Interviewer: What is the target?

Designer: A transcriptional repressor, or possibly one domain of it, from an unclassified Candidatus Bipolaricaulota bacterium. The site is a mostly helical surface with neighbouring strands and loops.

Interviewer: The target sequence is MRHCIIYKVTAGFEDRLRGAGYRLTPARRAVFAVLRQANAALSALEVWRLGRARHSGLGRATVYRTLPLLVRLGLVRALPAPGGVRYRCLEEAAHRLVCRGCGEELPLSGCPADTLAQELSERYGYLVEGHLLEFYGLCPDCQRRMGHEP

Our starting 76-residue minibinder is QKELKIDRGMFYNLIEFALFILKDPNASDEMKKLAKELYDLLMRILETGRFTEDDFEEIQEILDKIAEEEEEQEKQ

Structure prediction before any mutation:
């Protein structure tokens, strides 16, 4: 019986990399840090441009070398997108409430979707390795501004 | 040994990187040679559908050599 696990990030990027037998280099740290701080999925070129601000010696080939490694280790997800593949860090909270009124995002602690993912894995026999989930609505402040709260 | 999953988007991203180097008039002959090796390896994997741990390490090695060549060009 398999468990579906959202990749929990309490064991840091550093422990995962070392545990897999890879060295933590300044370049790899810069690549992961860019993805960790991003609000959106990034292309390899975007990762490179932003990563040079953290590590001035960061070359493009190093980015293209690092991204497949991070994907293989389950630290980053490659996502199809217009104009090619983009990358998103799985270490960030993958679940958010997004206010359509002001754009603020509230990361969710604890994931109710973990139970759903486990049920889907058992029902269909898939190894569900993770998911991305966002809910859209109105934050309390926007509710008051728009007259939704008594 | 065990076959790895082929992430097609990631493979196409690497192929486009290789092609970018091959089409760059400023890339050195060594850079273009390495890019051709990378391209050929990726295309073979996609055509056969077999992607092994040895293949992954070879991709990493070629990209590491390209990174070394990039550092040499930066000194020019």

How do they meet?

Designer: Binder helices 1 and 3 lie against the target's helical stretch from R60 to R72, with target strand residues such as V85 alongside. All structures and binding changes here are computed by a model, not measured.

Interviewer: What does E to Y at binder position 70 do?

Designer: E70, in helix 3, rests on target A61 and hydrogen-bonds to its backbone. Predicted affinity falls, and the mutant has no reliable pose. A carboxylate probably suits that backbone better than a bulky ring.

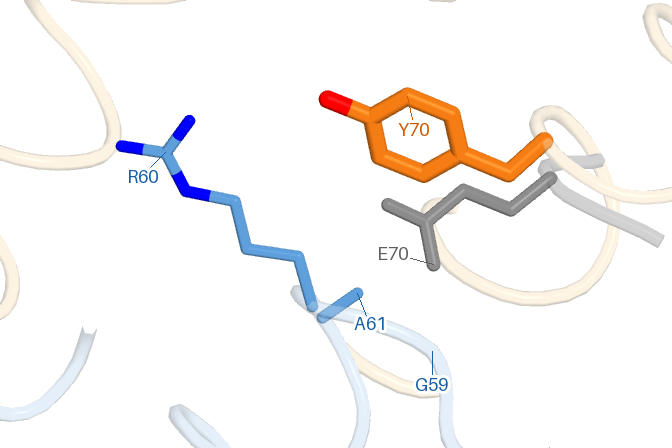
E to Y at position 70 near target G59, R60 and A61, with the old side chain gray, the new one orange and the target blue. Dashes in these pictures mark polar contacts in a single prediction; the text goes by what most predictions agree on, which may be fewer bonds.

Interviewer: And D to E at position 7, with F to L at position 56?

Designer: Loop residue D7 grazes target A78, while F56 in helix 3 lies against target P68 and R72. Predicted affinity falls sharply, leaving the pose uncertain. Losing the ring may matter, but the two effects cannot be separated.

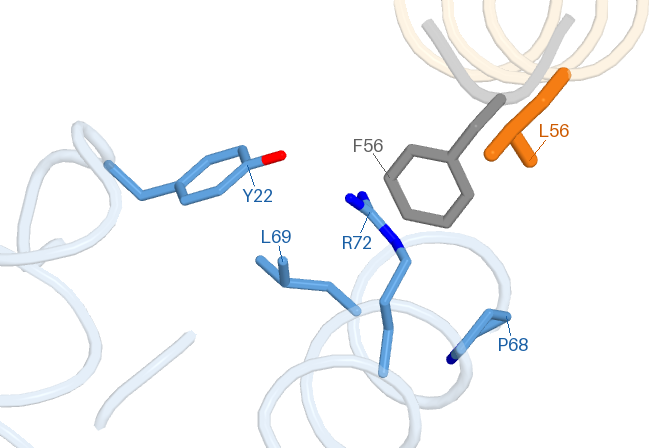
F to L at position 56, with target Y22, P68, L69 and R72.

Interviewer: How about L to M at position 4 and N to F at position 13?

Designer: Loop residue L4 touches target R72, and N13 in helix 1 touches target V85. This mutant is predicted to bind much more weakly, with no dependable placement. Phenylalanine might crowd the site, though either mutation could be responsible.

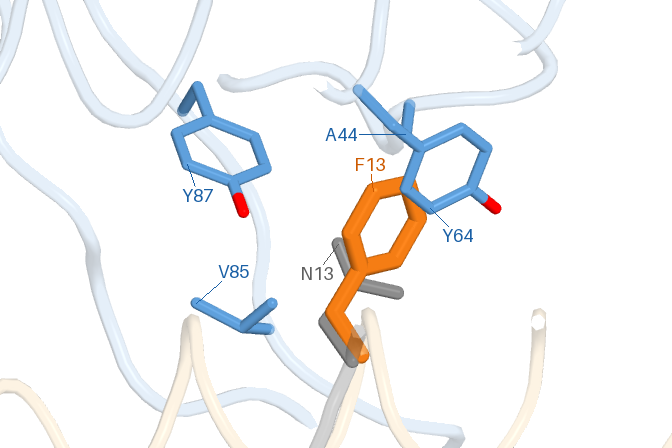
N to F at position 13, laid onto the earlier pose, with target A44, Y64, V85 and Y87.

Interviewer: What about F to M at position 17?

Designer: F17, in helix 1, spans target R60, A61 and Y64. The mutation is expected to hurt badly, and the model cannot settle on a pose. A flexible chain probably cannot replace the ring's broad, rigid face.

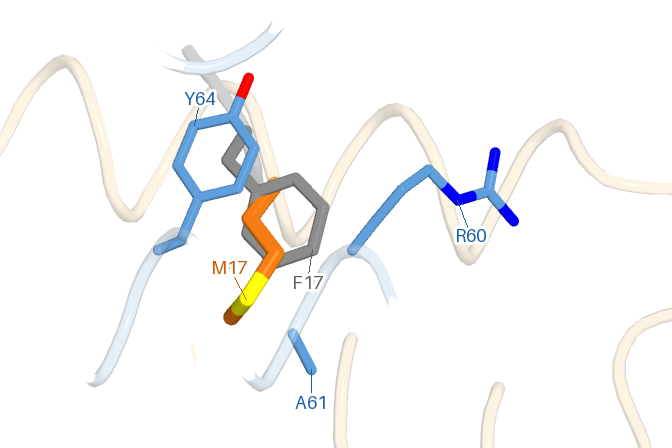
F to M at position 17, with target R60, A61 and Y64.

Interviewer: And M to V at position 10?

Designer: M10, also in helix 1, contacts target P68 and V71. Predicted affinity rises greatly, making this the current lead. Valine keeps the P68 contact, while binder I6 reaches target V71 and binder N13 reaches target Y64. The smaller side chain may let its neighbours settle closer.

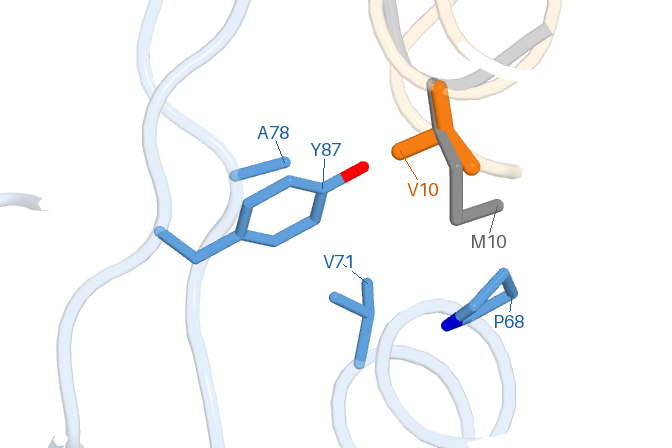
M to V at position 10, with target P68, V71, A78 and Y87.

Interviewer: On that background, what does E to D at position 61 do?

Designer: Binder E61, in helix 3, has no lasting target contact. Predicted affinity holds steady, so the current lead stays. Aspartate makes none either, and a salt bridge between binder D64 and target R65 disappears at no apparent cost.

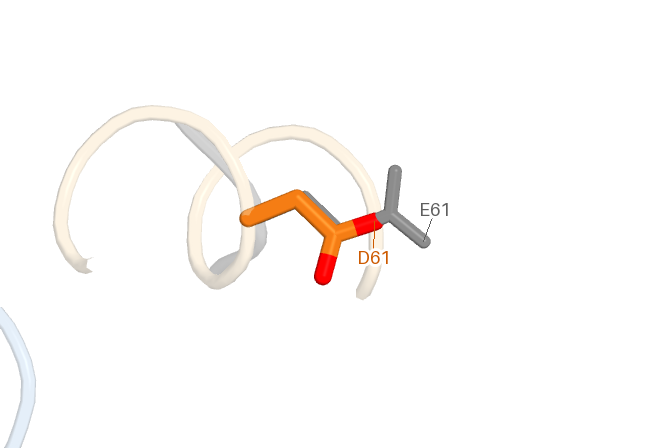
E to D at position 61, with no target residue close enough to draw.

Interviewer: What about N to P at position 13 with F to Y at position 56?

Designer: N13 now touches target Y64 and V85 and hydrogen-bonds to Y87, while F56 covers target P68, L69 and R72. The pair is predicted to bind far more weakly, without a trustworthy pose. Proline could disrupt helix 1, or the added hydroxyl could fit poorly.

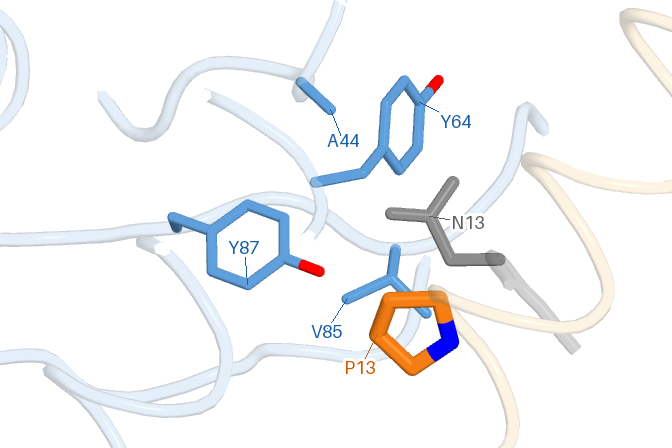
N to P at position 13, with target A44, Y64, V85 and Y87.

Interviewer: And N to D at position 13 with I to A at position 15?

Designer: N13 has those same contacts, and I15 in helix 1 has no regular target partner. This mutant is predicted to bind more tightly and becomes the current lead. D13 keeps asparagine's contacts, and A15 adds none. A charged acceptor may strengthen the bond to target Y87, but neither mutation can be credited alone.

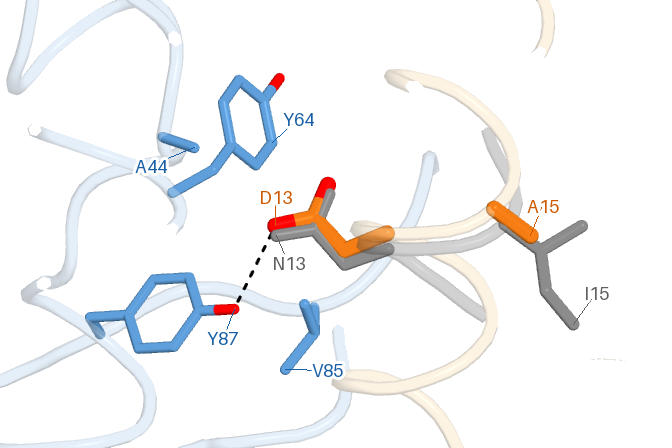
N to D at position 13 and I to A at position 15, with target A44, Y64, V85 and Y87.

Interviewer: What happens with D to L at position 13 and F to L at position 17?

Designer: D13 bonds to target Y87 beside Y64 and V85, and F17 covers target R60, A61 and Y64. Predicted affinity falls steeply, and no convincing pose emerges. The pair removes both a hydrogen-bond acceptor and a ring, and either could matter.

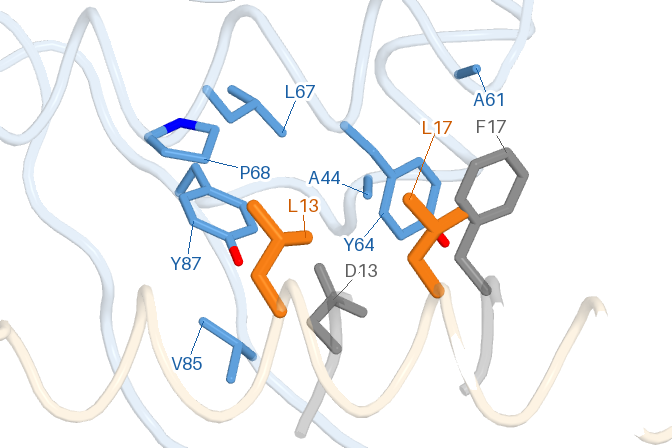
D to L at position 13 and F to L at position 17, with target A44, A61, Y64, L67, P68, V85 and Y87.

Interviewer: And K to Q at position 36?

Designer: K36 sits in helix 2, off the interface. Predicted affinity is essentially unchanged, probably because glutamine also stays clear of the target.

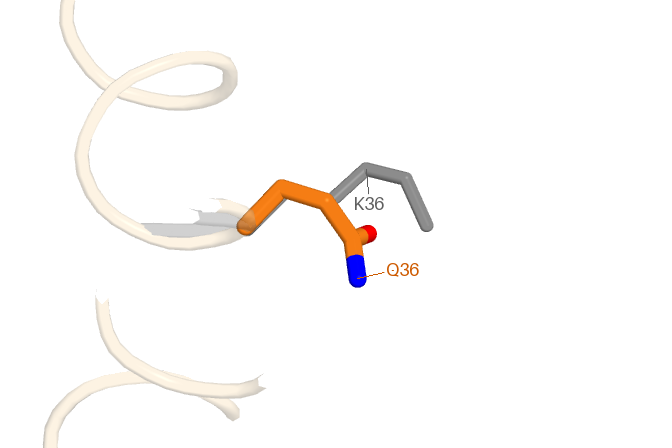
K to Q at position 36, with no target residue in drawing range.

Interviewer: How does L to I at position 63 fare?

Designer: L63, in helix 3, nestles against target Y64 and R65. The mutation is expected to hurt. Isoleucine keeps R65 but trades Y64 for A61, and binder D13 also loses Y64. Branching nearer the backbone seems to spoil the fit around that tyrosine.

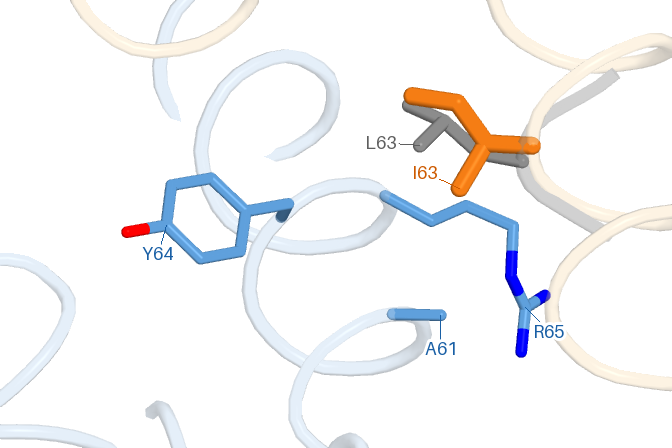
L to I at position 63, with target A61, Y64 and R65.

Interviewer: And Q to G at position 60?

Designer: Binder Q60, in helix 3, forms hydrogen bonds with target R65 involving both backbones. Predicted affinity stays level. Glycine only brushes R65, suggesting those bonds contribute little.

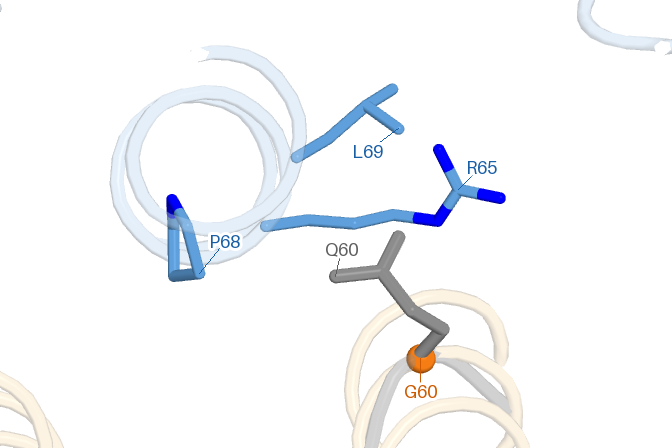
Q to G at position 60, with target R65, P68 and L69.

Interviewer: What about D to L at position 7?

Designer: D7 skims target A78, P80 and V85. The mutant is predicted to bind about as well, so the current lead stands. Leucine moves onto target P68, V71 and R72. Binder E3 gains a salt bridge to R72 and binder V10 reaches target L67, but binder L4, I6 and D13 each lose a contact. The exchanges may cancel.

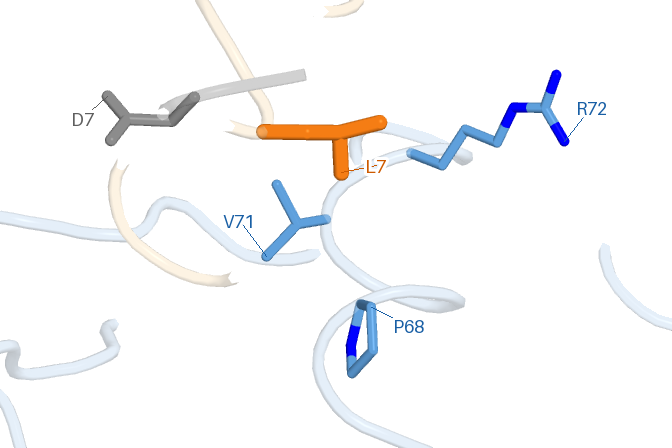
D to L at position 7, with the old binder laid onto the new pose, beside target P68, V71 and R72.

Interviewer: And G to P at position 9 with F to E at position 20?

Designer: Both lie in helix 1, where G9 just reaches target V85 and F20 leans on target R60. Predicted affinity rises, and this becomes the current lead. P9 fits against target A78 and V85, while E20 forms a salt bridge with R60. Binder D7 replaces I6 at target V71, which V10 also reaches, and D13 shifts from Y64 toward Y87. Added packing, charge pairing or both could explain the gain.

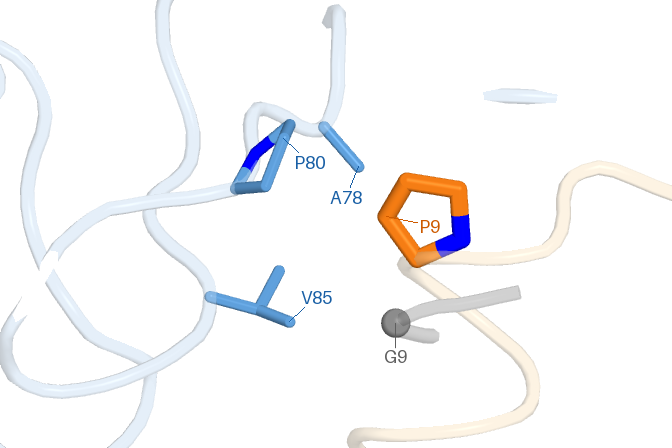
G to P at position 9, with target A78, P80 and V85.

Interviewer: What does L to I at position 14 do?

Designer: L14, in helix 1, contacts target Y64 and P68. Predicted affinity hardly moves. Isoleucine keeps only P68, and binder P9 loses target A78, so this patch appears to tolerate some loosening.

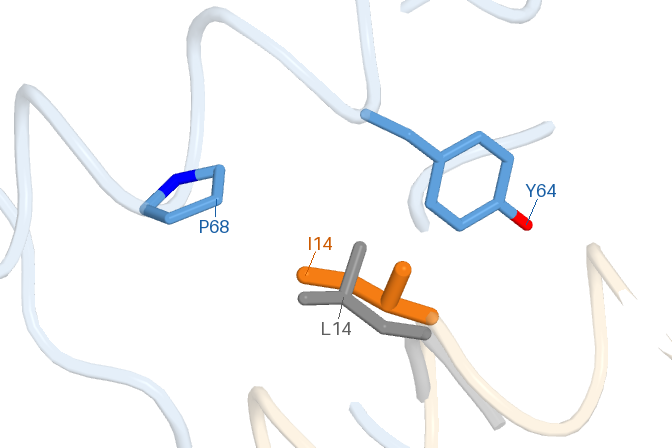
L to I at position 14, with target Y64 and P68.

Interviewer: And F to D at position 56 with E to Q at position 74?

Designer: F56 covers target P68, L69 and R72, while E74 in helix 3 has no consistent contact. The mutant is predicted to bind more weakly. D56 pairs with R72, and Q74 grazes target G57 to G59. Binder E53 loses its salt bridge to R72, and binder E57 and Q60 lose hydrogen bonds. The new charge pair probably cannot repay these losses and the missing ring, though the mutations are not separated.

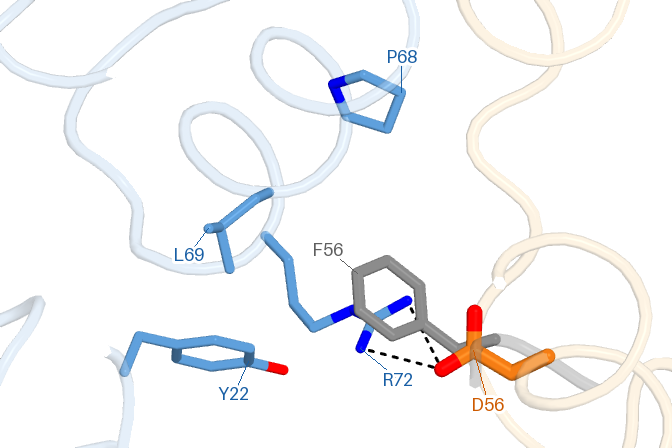
F to D at position 56, with target Y22, P68, L69 and R72.

Interviewer: How about E to T at position 20 and E to R at position 70?

Designer: E20 pairs with target R60, and E70 hydrogen-bonds to the backbone of target R60 and A61. Together they are expected to hurt severely. Neither replacement holds a contact, and binder F17 loses R60. Removing two acids and adding a positive charge near that arginine is the likely cause.

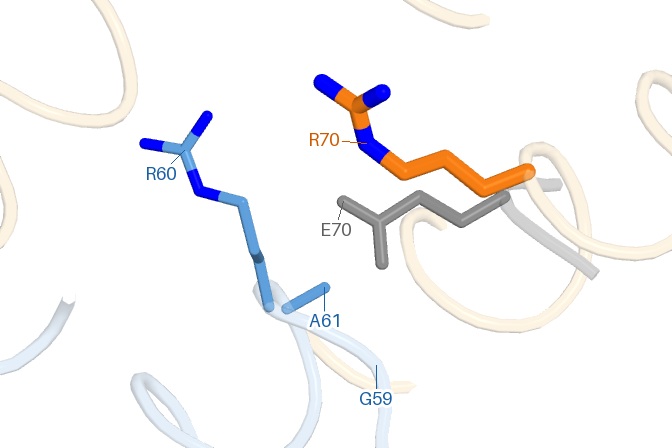
E to R at position 70, with target G59, R60 and A61.

Interviewer: And F to Y at position 17?

Designer: F17 lies across target R60, A61 and Y64. Predicted affinity is about the same. Tyrosine keeps all three and adds a hydrogen bond to the A61 backbone, while binder P9 reaches target P80. The shared ring seems to be what counts.

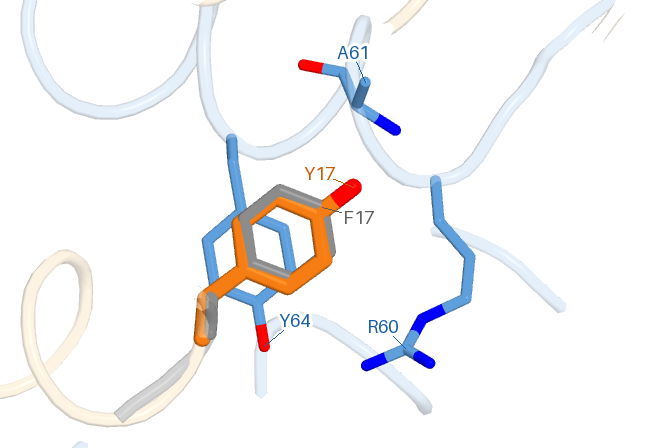
F to Y at position 17, with target R60, A61 and Y64.

Interviewer: What if Q to D at position 1 accompanies F to Y at position 17?

Designer: Q1, in the opening loop, has no stable target contact, and F17 sits as before. Predicted affinity again matches the current lead. Y17 repeats its contacts, and D1 finds no partner, so the extra charge appears irrelevant.

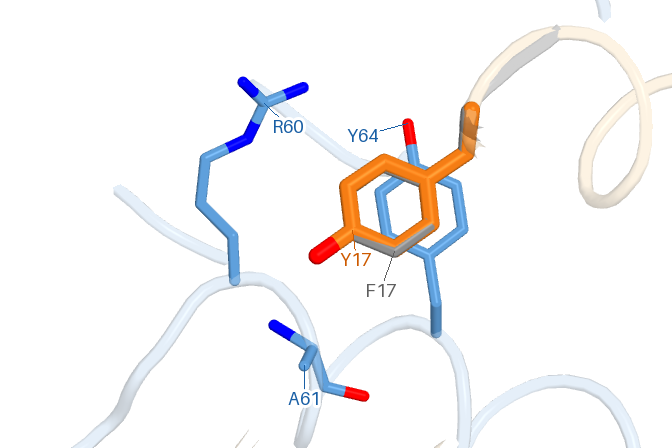
F to Y at position 17 in the double mutant, with target R60, A61 and Y64.

Interviewer: Which design comes out best?

Designer: The one carrying P9, V10, D13, A15 and E20. It is predicted to bind far more tightly than the start, with a confidently modelled interface.

Its sequence is QKELKIDRPVFYDLAEFALEILKDPNASDEMKKLAKELYDLLMRILETGRFTEDDFEEIQEILDKIAEEEEEQEKQ

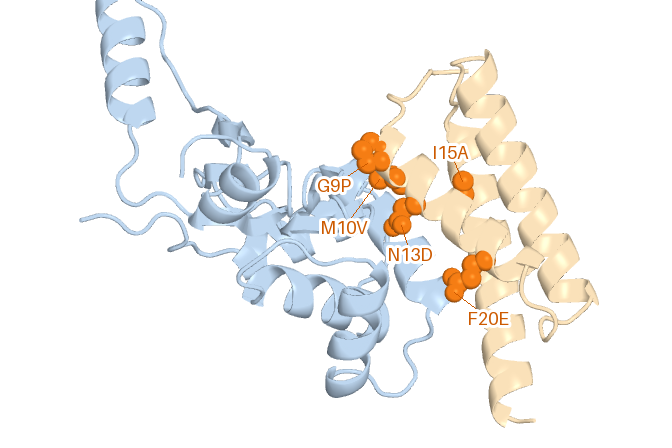
The final complex, with the target pale blue, the binder pale orange and the changed side chains as orange spheres.

Interviewer: So what does this target want from a binder?

Designer: The predictions favor close packing around target Y64 and P68: compact valine at binder position 10, an aromatic ring at 17, leucine at 63 and probably phenylalanine at 56. Around that core they favor acids, with binder E70 at the backbone of target R60 and A61, E20 beside R60, and D13 bonded to target Y87. Proline at 9 suits the target's strands, although the evidence for 9, 13, 20 and 56 comes from paired mutations.

Binder positions 1, 7, 14, 36, 60 and 61 tolerate the single or accompanying changes described, with position 7 clearly so only for leucine. The predictions argue against losing the ring at 17, isoleucine at 63, replacing the acid at 70, and probably greasy residues or proline at 13.